Interviewer: Which residue stands out at this site?

Designer: A target phenylalanine that both CDR1 and CDR3 of our nanobody reach, amid helices flanked by a loop. The target is a Sigma-70 family RNA polymerase sigma factor from Actinomycetes, possibly just one domain. Every structure and binding effect here is computed, not measured.

Interviewer: The target sequence is: MNRQPADFGTFYLQSRDGCLRAVYGTVGNLSLAEELVAEGFARAFASWRKVSVHPAPGAWVVRTALNLHISWWRRRRHETAWDQRFDRLDQAPAEPPLDAHVLAAVKALPLRQREVIALRVFMDLDTQDTAQALGIAPGTVKAHLSRAMATLRNELAARLIEEESR

The starting nanobody is: QVQLVESGGGLVQPGGSLRLSCAASGFFFEFYAIYWVRQAPGKGPEWLSHMFVLIGSTKYTDSVKGRFTISRDNAKNTLYLQMNSLKPDDTAVYYCVARMAGFGWSDYWGQGTQVTVSS

The two are predicted to dock like this:
């Protein structure tokens, strides 16, 4: 159980990758997502007394990063585009187009379903923490997740069939 | 905490078969691709095959296609690698690796299991 980490360092190590996935899933640019997440954690560190008692400190970081994105966008006029690059190892096969389709399919979900996917899947929060972060009942989180997963499964399975028929 | 535990390795004669297991825990399994990777002594890692768990799609590299098959236990977060027609060149440590679909920087590695194919 990692509800209230004793210090910031433990929180950072436990939540950095999830926060990065959630922000990247929203802004579509890995370099930008890394900058936003780094600043979000810097602000969490500066306000650690307040953040450490937040019901979902990782969600606090993600929201802070996304708010920064809006502010930075207005000043810098950054283009927002999905980053289709996949991380590659020397001998790893190229990831199939399906990975890009997964992120696109998540983006097409209704907002509440996207929020639940971001917290439950990308940040790996459990149902209770997700419910608290979104201000909804745990049963509602489960319903949104179930609908989102069914939609994703159907759309991605259909895409796979089309690729195999070629 | 993401955990991957491989098992099922051992010594087998050429032409024989083994089934490796990858037991996964501590994450939302369905959004991951689970890879099988092997590393022979003195060689770099070779990424053999994977399954994208959500839809069950699979891919294999040419060196193992037709001989190796990935499968999943629907009741458990466990993937299997069935290895048939084993050759001495298949001797290596075999790892399972989890990568969340769409994200390439959060790879989780198991400890590995040794497979030795010799007379």

Numbering is sequential along each chain, with no antibody scheme. Each step is compared with the parent sequence, the best so far. What do the substitutions F27L, S57R and W105F do?

Designer: They are predicted to improve binding, and become the parent sequence. In CDR2, Ser57 only rests against target Leu160; Arg57 keeps that contact and adds salt bridges to target Glu95 and Glu164. In CDR3, Phe105 covers less than tryptophan but retains target Leu20 and Arg21. CDR1 position 27 grazes target Asp124 either way. The charge pairing is a plausible cause, though no substitution is isolated.

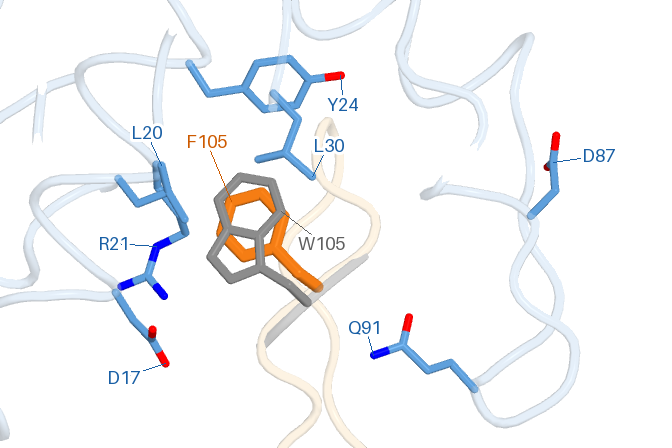
W105F near target Leu20, Arg21, Tyr24 and Leu30, with the old side chain gray, the new one orange and target residues blue. In every panel, a dashed line is a polar contact in that particular model; the discussion ignores those that don't recur across predictions.

Interviewer: What about I55V with G104Y?

Designer: Predicted affinity rises, so both are carried forward. Gly104 in CDR3 hardly meets the target, whereas tyrosine lays a ring against target Tyr24, Leu30 and Arg85. The shorter Val55 in CDR2 gives up target Arg153 but holds Leu156, Ala157 and Leu160. The added aromatic surface may outweigh that trimming.

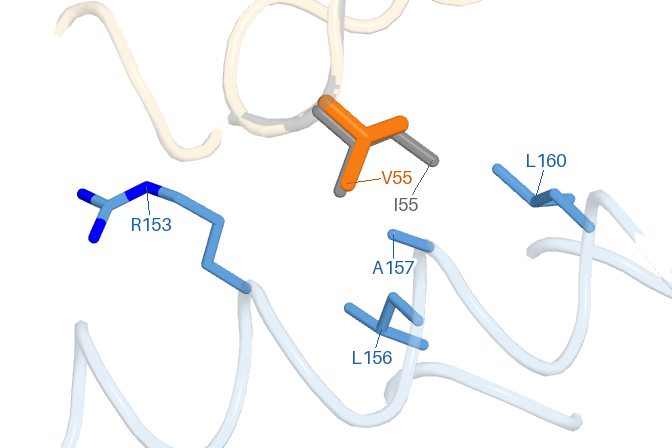
I55V beside target Arg153, Leu156, Ala157 and Leu160.

Interviewer: And E30I, F52N and R99K?

Designer: That combination is computed to be strongly unfavorable, and no reliable bound arrangement emerges. In the parent sequence, Glu30 pairs with target Arg153, Phe52 lies against target Leu98, Val102 and Leu156, and Arg99 hydrogen-bonds to the target backbone at Ala92 and Pro93. Isoleucine lacks the charge, asparagine the nonpolar ring and lysine the branched hydrogen-bonding tip. Any of these could matter.

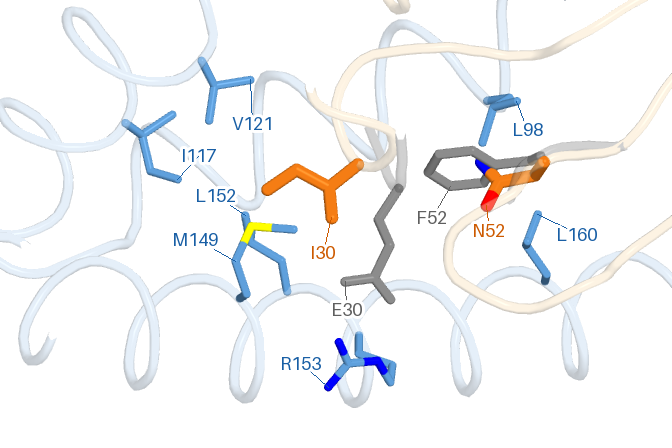
E30I and F52N laid onto the earlier pose, near target Leu98, Met149, Leu152 and Arg153.

Interviewer: How do L27F and F28Y fare in CDR1?

Designer: Predicted affinity falls sharply. Tyr28 keeps target Val121 and Leu145, but trades Met149 for a hydrogen bond to Arg120. Phe27 merely brushes target Asp124. Farther away, binder Arg57 loses its salt bridge to target Glu95, and binder Tyr35 and Trp47 lose loop contacts. The binder may sit differently, but neither substitution can be singled out.

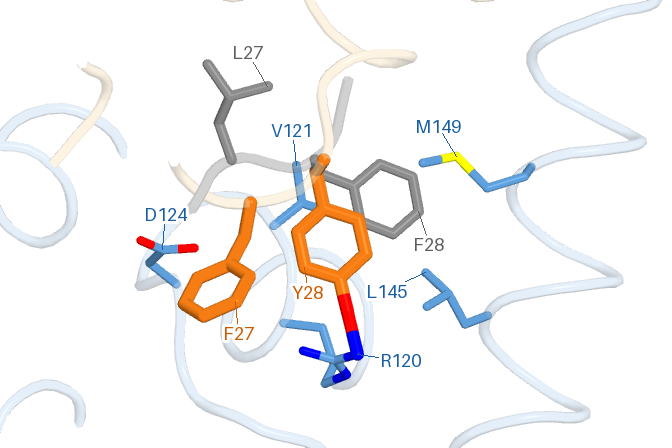
F28Y and L27F with target Arg120, Val121, Asp124, Leu145 and Met149.

Interviewer: What happens with G26P and V55D?

Designer: They are predicted to impair binding severely, leaving the placement uncertain. Aspartate brings a charge where Val55 meets target Leu156, Ala157 and Leu160, and burying it would probably be costly. Gly26 only skims target Asp124, but proline could constrain the approach to CDR1.

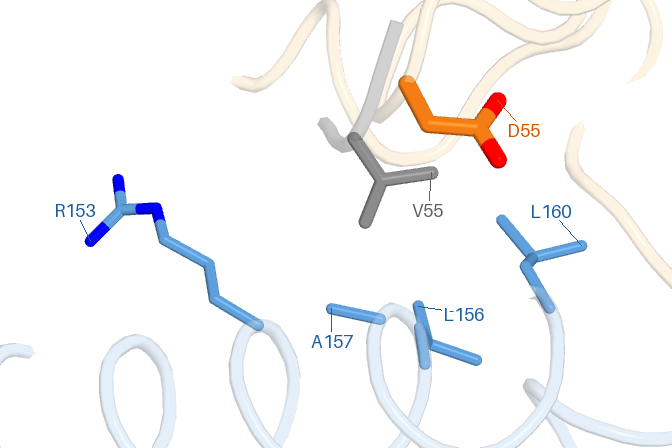
V55D beside target Arg153, Leu156, Ala157 and Leu160.

Interviewer: Suppose L27F comes with F31M.

Designer: Predicted affinity is essentially unchanged, and the parent sequence stays. Phe31 in CDR1 sits among target Val102, Val121, Phe122, Met149 and Leu152. Methionine suits that nonpolar setting but misses Val102 and Phe122, while Phe27 remains peripheral. The contacts don't explain why the thinner packing costs nothing evident.

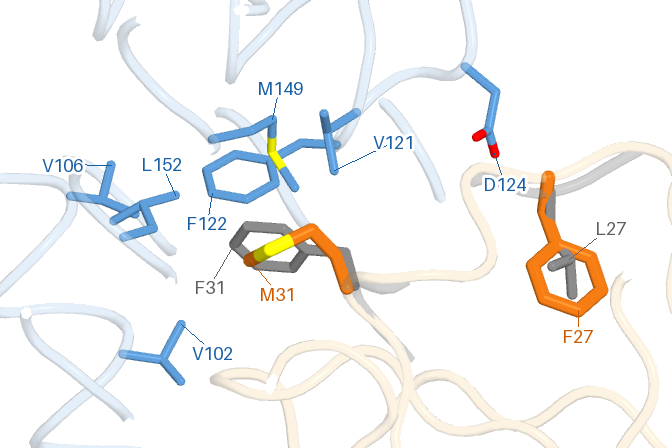
F31M and L27F with target Val102, Val121, Phe122, Asp124, Met149 and Leu152.

Interviewer: What follows from E30G and R99H?

Designer: A steep fall in predicted affinity, with no dependable model of the complex. Glycine cannot form Glu30's salt bridge to target Arg153, and histidine is probably too short to reproduce Arg99's hydrogen bonds to the target loop. These positions again change together, so their contributions can't be separated.

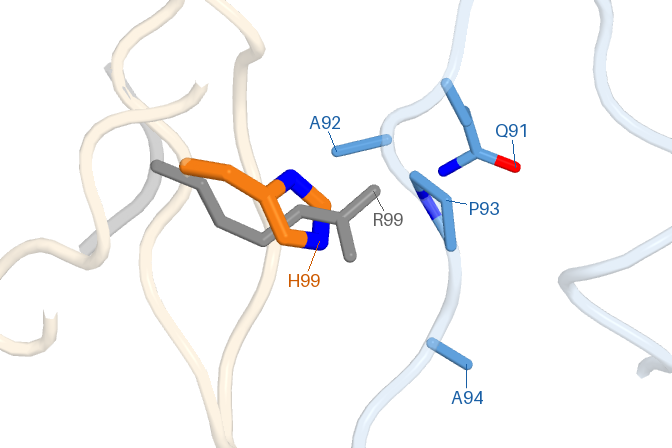
R99H laid onto the earlier pose, beside target Gln91, Ala92, Pro93 and Ala94.

Interviewer: And G102V, Y104P and F105D, all in CDR3?

Designer: They are computed to be highly unfavorable, and the binder finds no convincing position. Gly102 makes a backbone hydrogen bond to target Asp99, while Tyr104 and Phe105 both cover target Tyr24 and Leu30. The step removes those rings and puts a charge by nonpolar surface. Valine and proline may also distort the loop.

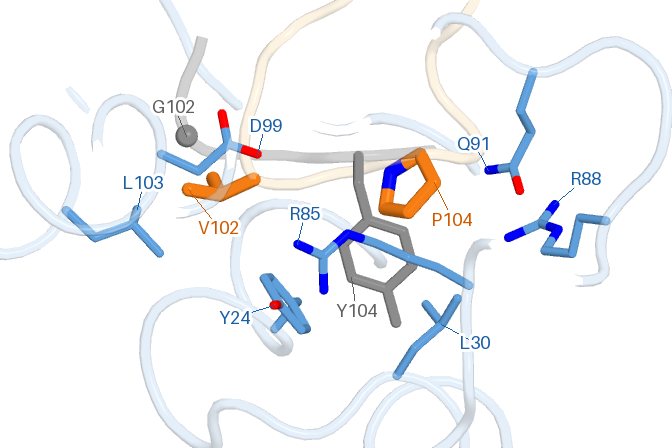
G102V and Y104P laid onto the earlier pose, near target Tyr24, Leu30, Arg85 and Asp99.

Interviewer: How about F31D, Y32N and R57M?

Designer: Predicted affinity drops a long way, and the binding geometry is unresolved. Asp31 would put a carboxylate into the hydrophobic pocket around target Val121 and Phe122, while Met57 cannot pair with target Glu95. Tyr32 has only glancing contact with target Arg21, so its replacement seems a less likely cause.

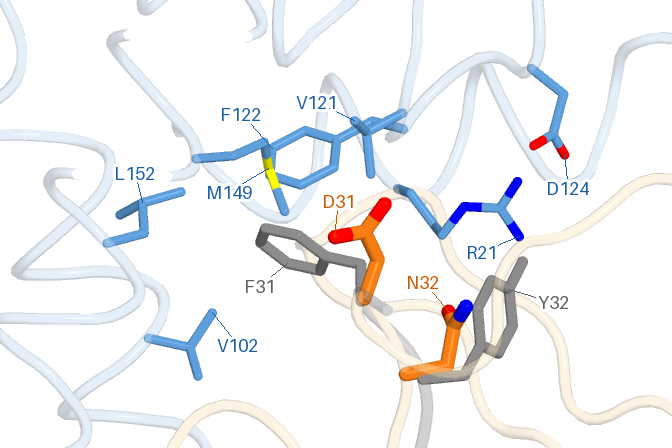
F31D and Y32N laid onto the earlier pose, near target Arg21, Val121, Phe122 and Met149.

Interviewer: What does F28Y do alongside S106L?

Designer: The pair is computed to be favorable and joins the parent sequence. Here Tyr28 keeps phenylalanine's contacts with target Val121, Leu145 and Met149. In CDR3, Leu106 settles against target Asp17, which serine scarcely reaches. Binder Tyr108 also gains contact with that aspartate, and binder Tyr35 hydrogen-bonds to the backbone of target Pro93, though binder Phe105 leaves target Arg21. Given the result with L27F, the effect of Tyr28 seems to depend on the accompanying substitution.

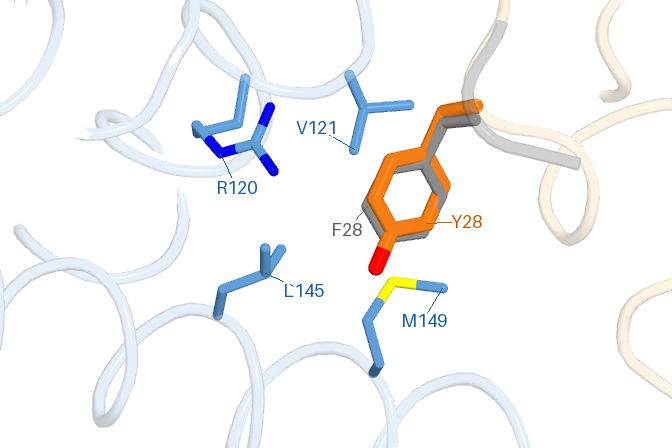
F28Y among target Arg120, Val121, Leu145 and Met149.

Interviewer: Next, F31M with I34M?

Designer: This is predicted to impair binding. Met31 again misses target Val102 and Phe122, and CDR1 position 34 has no lasting target contact before or after. New hydrogen bonds from binder Tyr28 and Tyr32 to target Asp124 don't compensate. Since F31M is neutral alongside L27F, I34M or the changed parent may contribute.

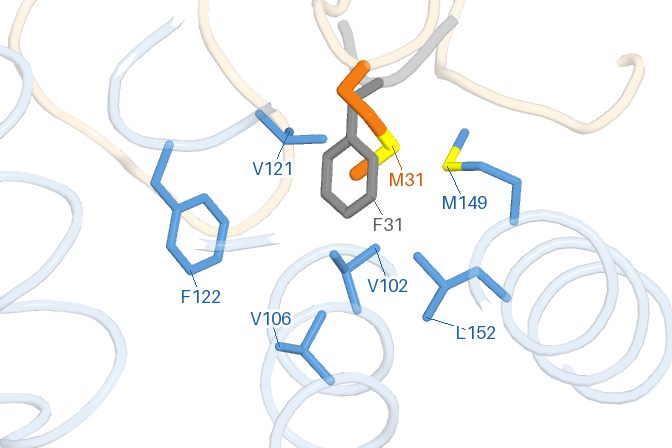
F31M among target Val102, Val121, Phe122, Met149 and Leu152.

Interviewer: What about L27F with V53A?

Designer: Predicted affinity falls. Position 27 still just grazes target Asp124, and Ala53 in CDR2 makes faint contact with target Leu156, where valine has no steady partner. Its neighbors rearrange: binder Phe52 loses target Leu156, and binder Leu54 swaps target Leu152 for Leu156. Binder Lys59 also loses its salt bridge to target Glu95. Val53 may support the loop's shape.

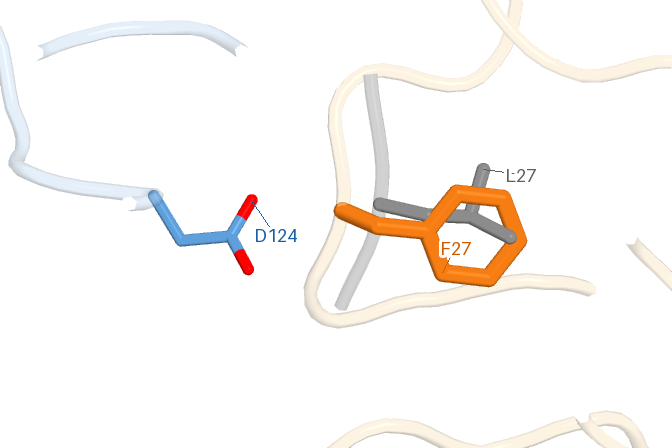
L27F beside target Asp124.

Interviewer: And F31M, A33S and I34M together?

Designer: They are computed to be markedly unfavorable. Met31 shows the same reduced packing, and neither alanine nor serine at 33 steadily meets the target. Yet A33S is the only difference from the F31M and I34M step, so it appears to deepen the loss indirectly. Binder Phe52 leaves target Leu156, and binder Lys59 and Asp107 lose polar links to the target loop.

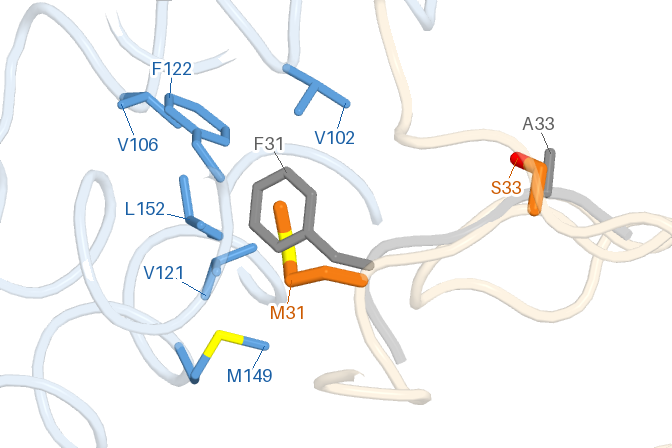
F31M and A33S near target Val102, Val121, Phe122, Met149 and Leu152.

Interviewer: What comes of L54M and G102F?

Designer: A large drop in predicted affinity. Met54 in CDR2 keeps leucine's partners, target Leu152 and Arg153. Phe102 retains the backbone hydrogen bond to target Asp99 and adds contacts with target Tyr24, Val102, Leu103 and Phe122. However, binder Phe31 loses target Val102 and binder Phe103 loses target Leu103. The new ring may be crowding out well-placed neighbors.

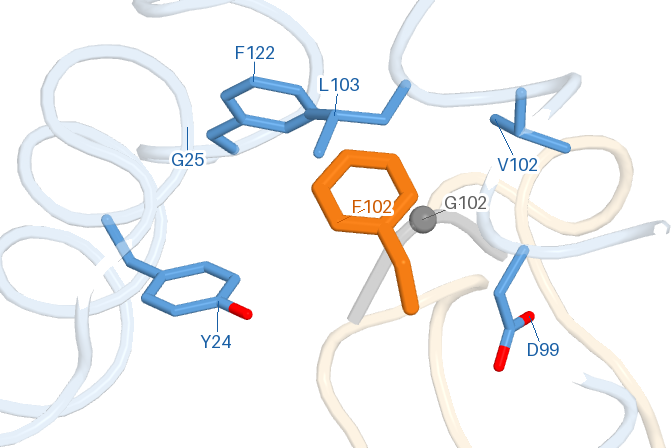
G102F among target Tyr24, Asp99, Val102, Leu103 and Phe122.

Interviewer: How do Y28I and F105D compare?

Designer: They are predicted to impair binding heavily, with no trustworthy complex to inspect. Isoleucine replaces the ring lying against target Val121, Leu145 and Met149. Aspartate replaces the one against target Leu20, Tyr24 and Leu30, a poor chemical match. Both steps containing F105D fare badly, though neither tests it alone.

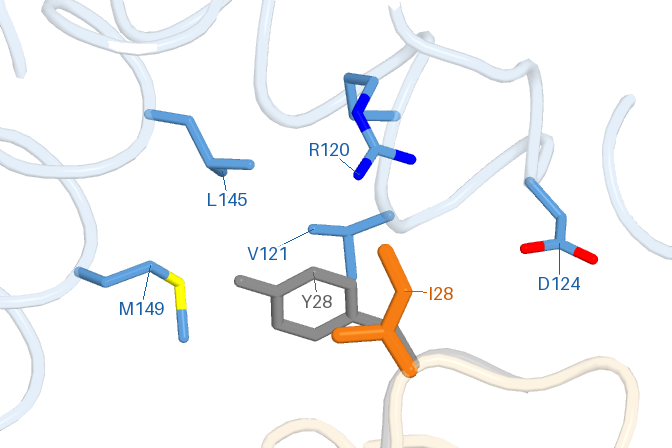
Y28I laid onto the earlier pose, near target Val121, Leu145 and Met149.

Interviewer: What about L54H, F103L and Y108F?

Designer: Predicted affinity falls steeply, and the docking is uncertain. Histidine brings polarity beside target Leu152 and Arg153. Leucine removes the CDR3 ring that spans target Arg21, Tyr24, Leu103 and Phe122. Phe108 lacks the hydroxyl that tyrosine offers to target Asp17 and Arg21. Each could contribute.

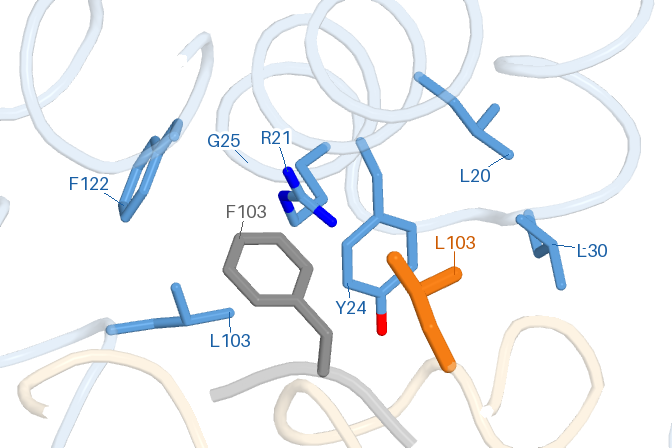
F103L laid onto the earlier pose, near target Arg21, Tyr24, Leu103 and Phe122.

Interviewer: And F103L with K59R?

Designer: That is computed to be very unfavorable. Arg59 in CDR2 preserves lysine's salt bridge to target Glu95. Binder Leu103 keeps target Arg21 and Tyr24 but no longer reaches target Leu103 or Phe122, and binder Tyr104 slips off target Tyr24. With the charge pair intact, the missing ring is the likelier cause.

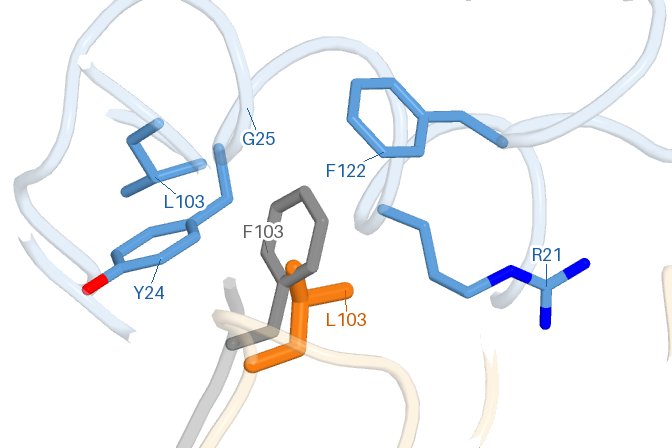
F103L beside target Arg21, Tyr24, Leu103 and Phe122.

Interviewer: Which design is best overall?

Designer: The parent sequence carrying F27L, F28Y, I55V, S57R, G104Y, W105F and S106L. Its predicted binding is far better than the starting design's, and its interface is modelled with confidence. It reads: QVQLVESGGGLVQPGGSLRLSCAASGLYFEFYAIYWVRQAPGKGPEWLSHMFVLVGRTKYTDSVKGRFTISRDNAKNTLYLQMNSLKPDDTAVYYCVARMAGFYFLDYWGQGTQVTVSS

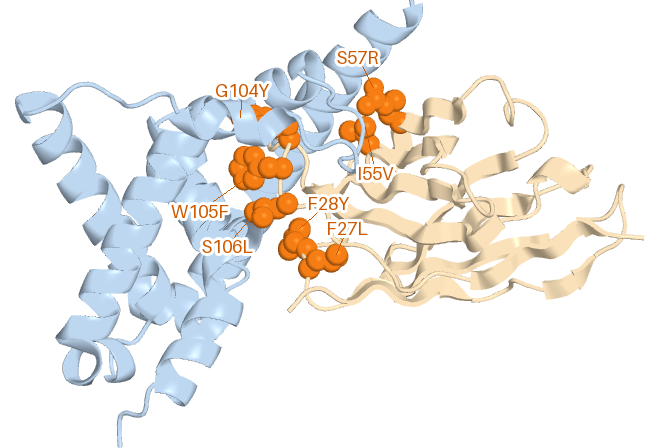
The final complex, with the target pale blue, the binder pale orange and side chains that differ from the start as orange spheres.

Interviewer: So what does this target want from a binder?

Designer: The predictions favor a hydrophobic center with polar partners around it. Binder Phe31, Met100 and Phe103 converge on target Phe122, while an aromatic ring at 28 covers target Val121, Leu145 and Met149. Rings at 104 and 105 suit target Tyr24 and Leu30, and nonpolar residues at 52, 54 and 55 suit the helix bearing target Leu152 and Leu156.

Around that center, they favor Glu30 facing target Arg153, positive charges at 57 and 59 facing target Glu95, Arg99 along the target loop backbone, and Leu106 and Tyr108 against target Asp17.

They disfavor aspartate at binder positions 31, 55 and 105, bulk in place of Gly102, leucine at 103 and serine at 33. Because these substitutions all come in combinations, most single-position preferences remain inferences.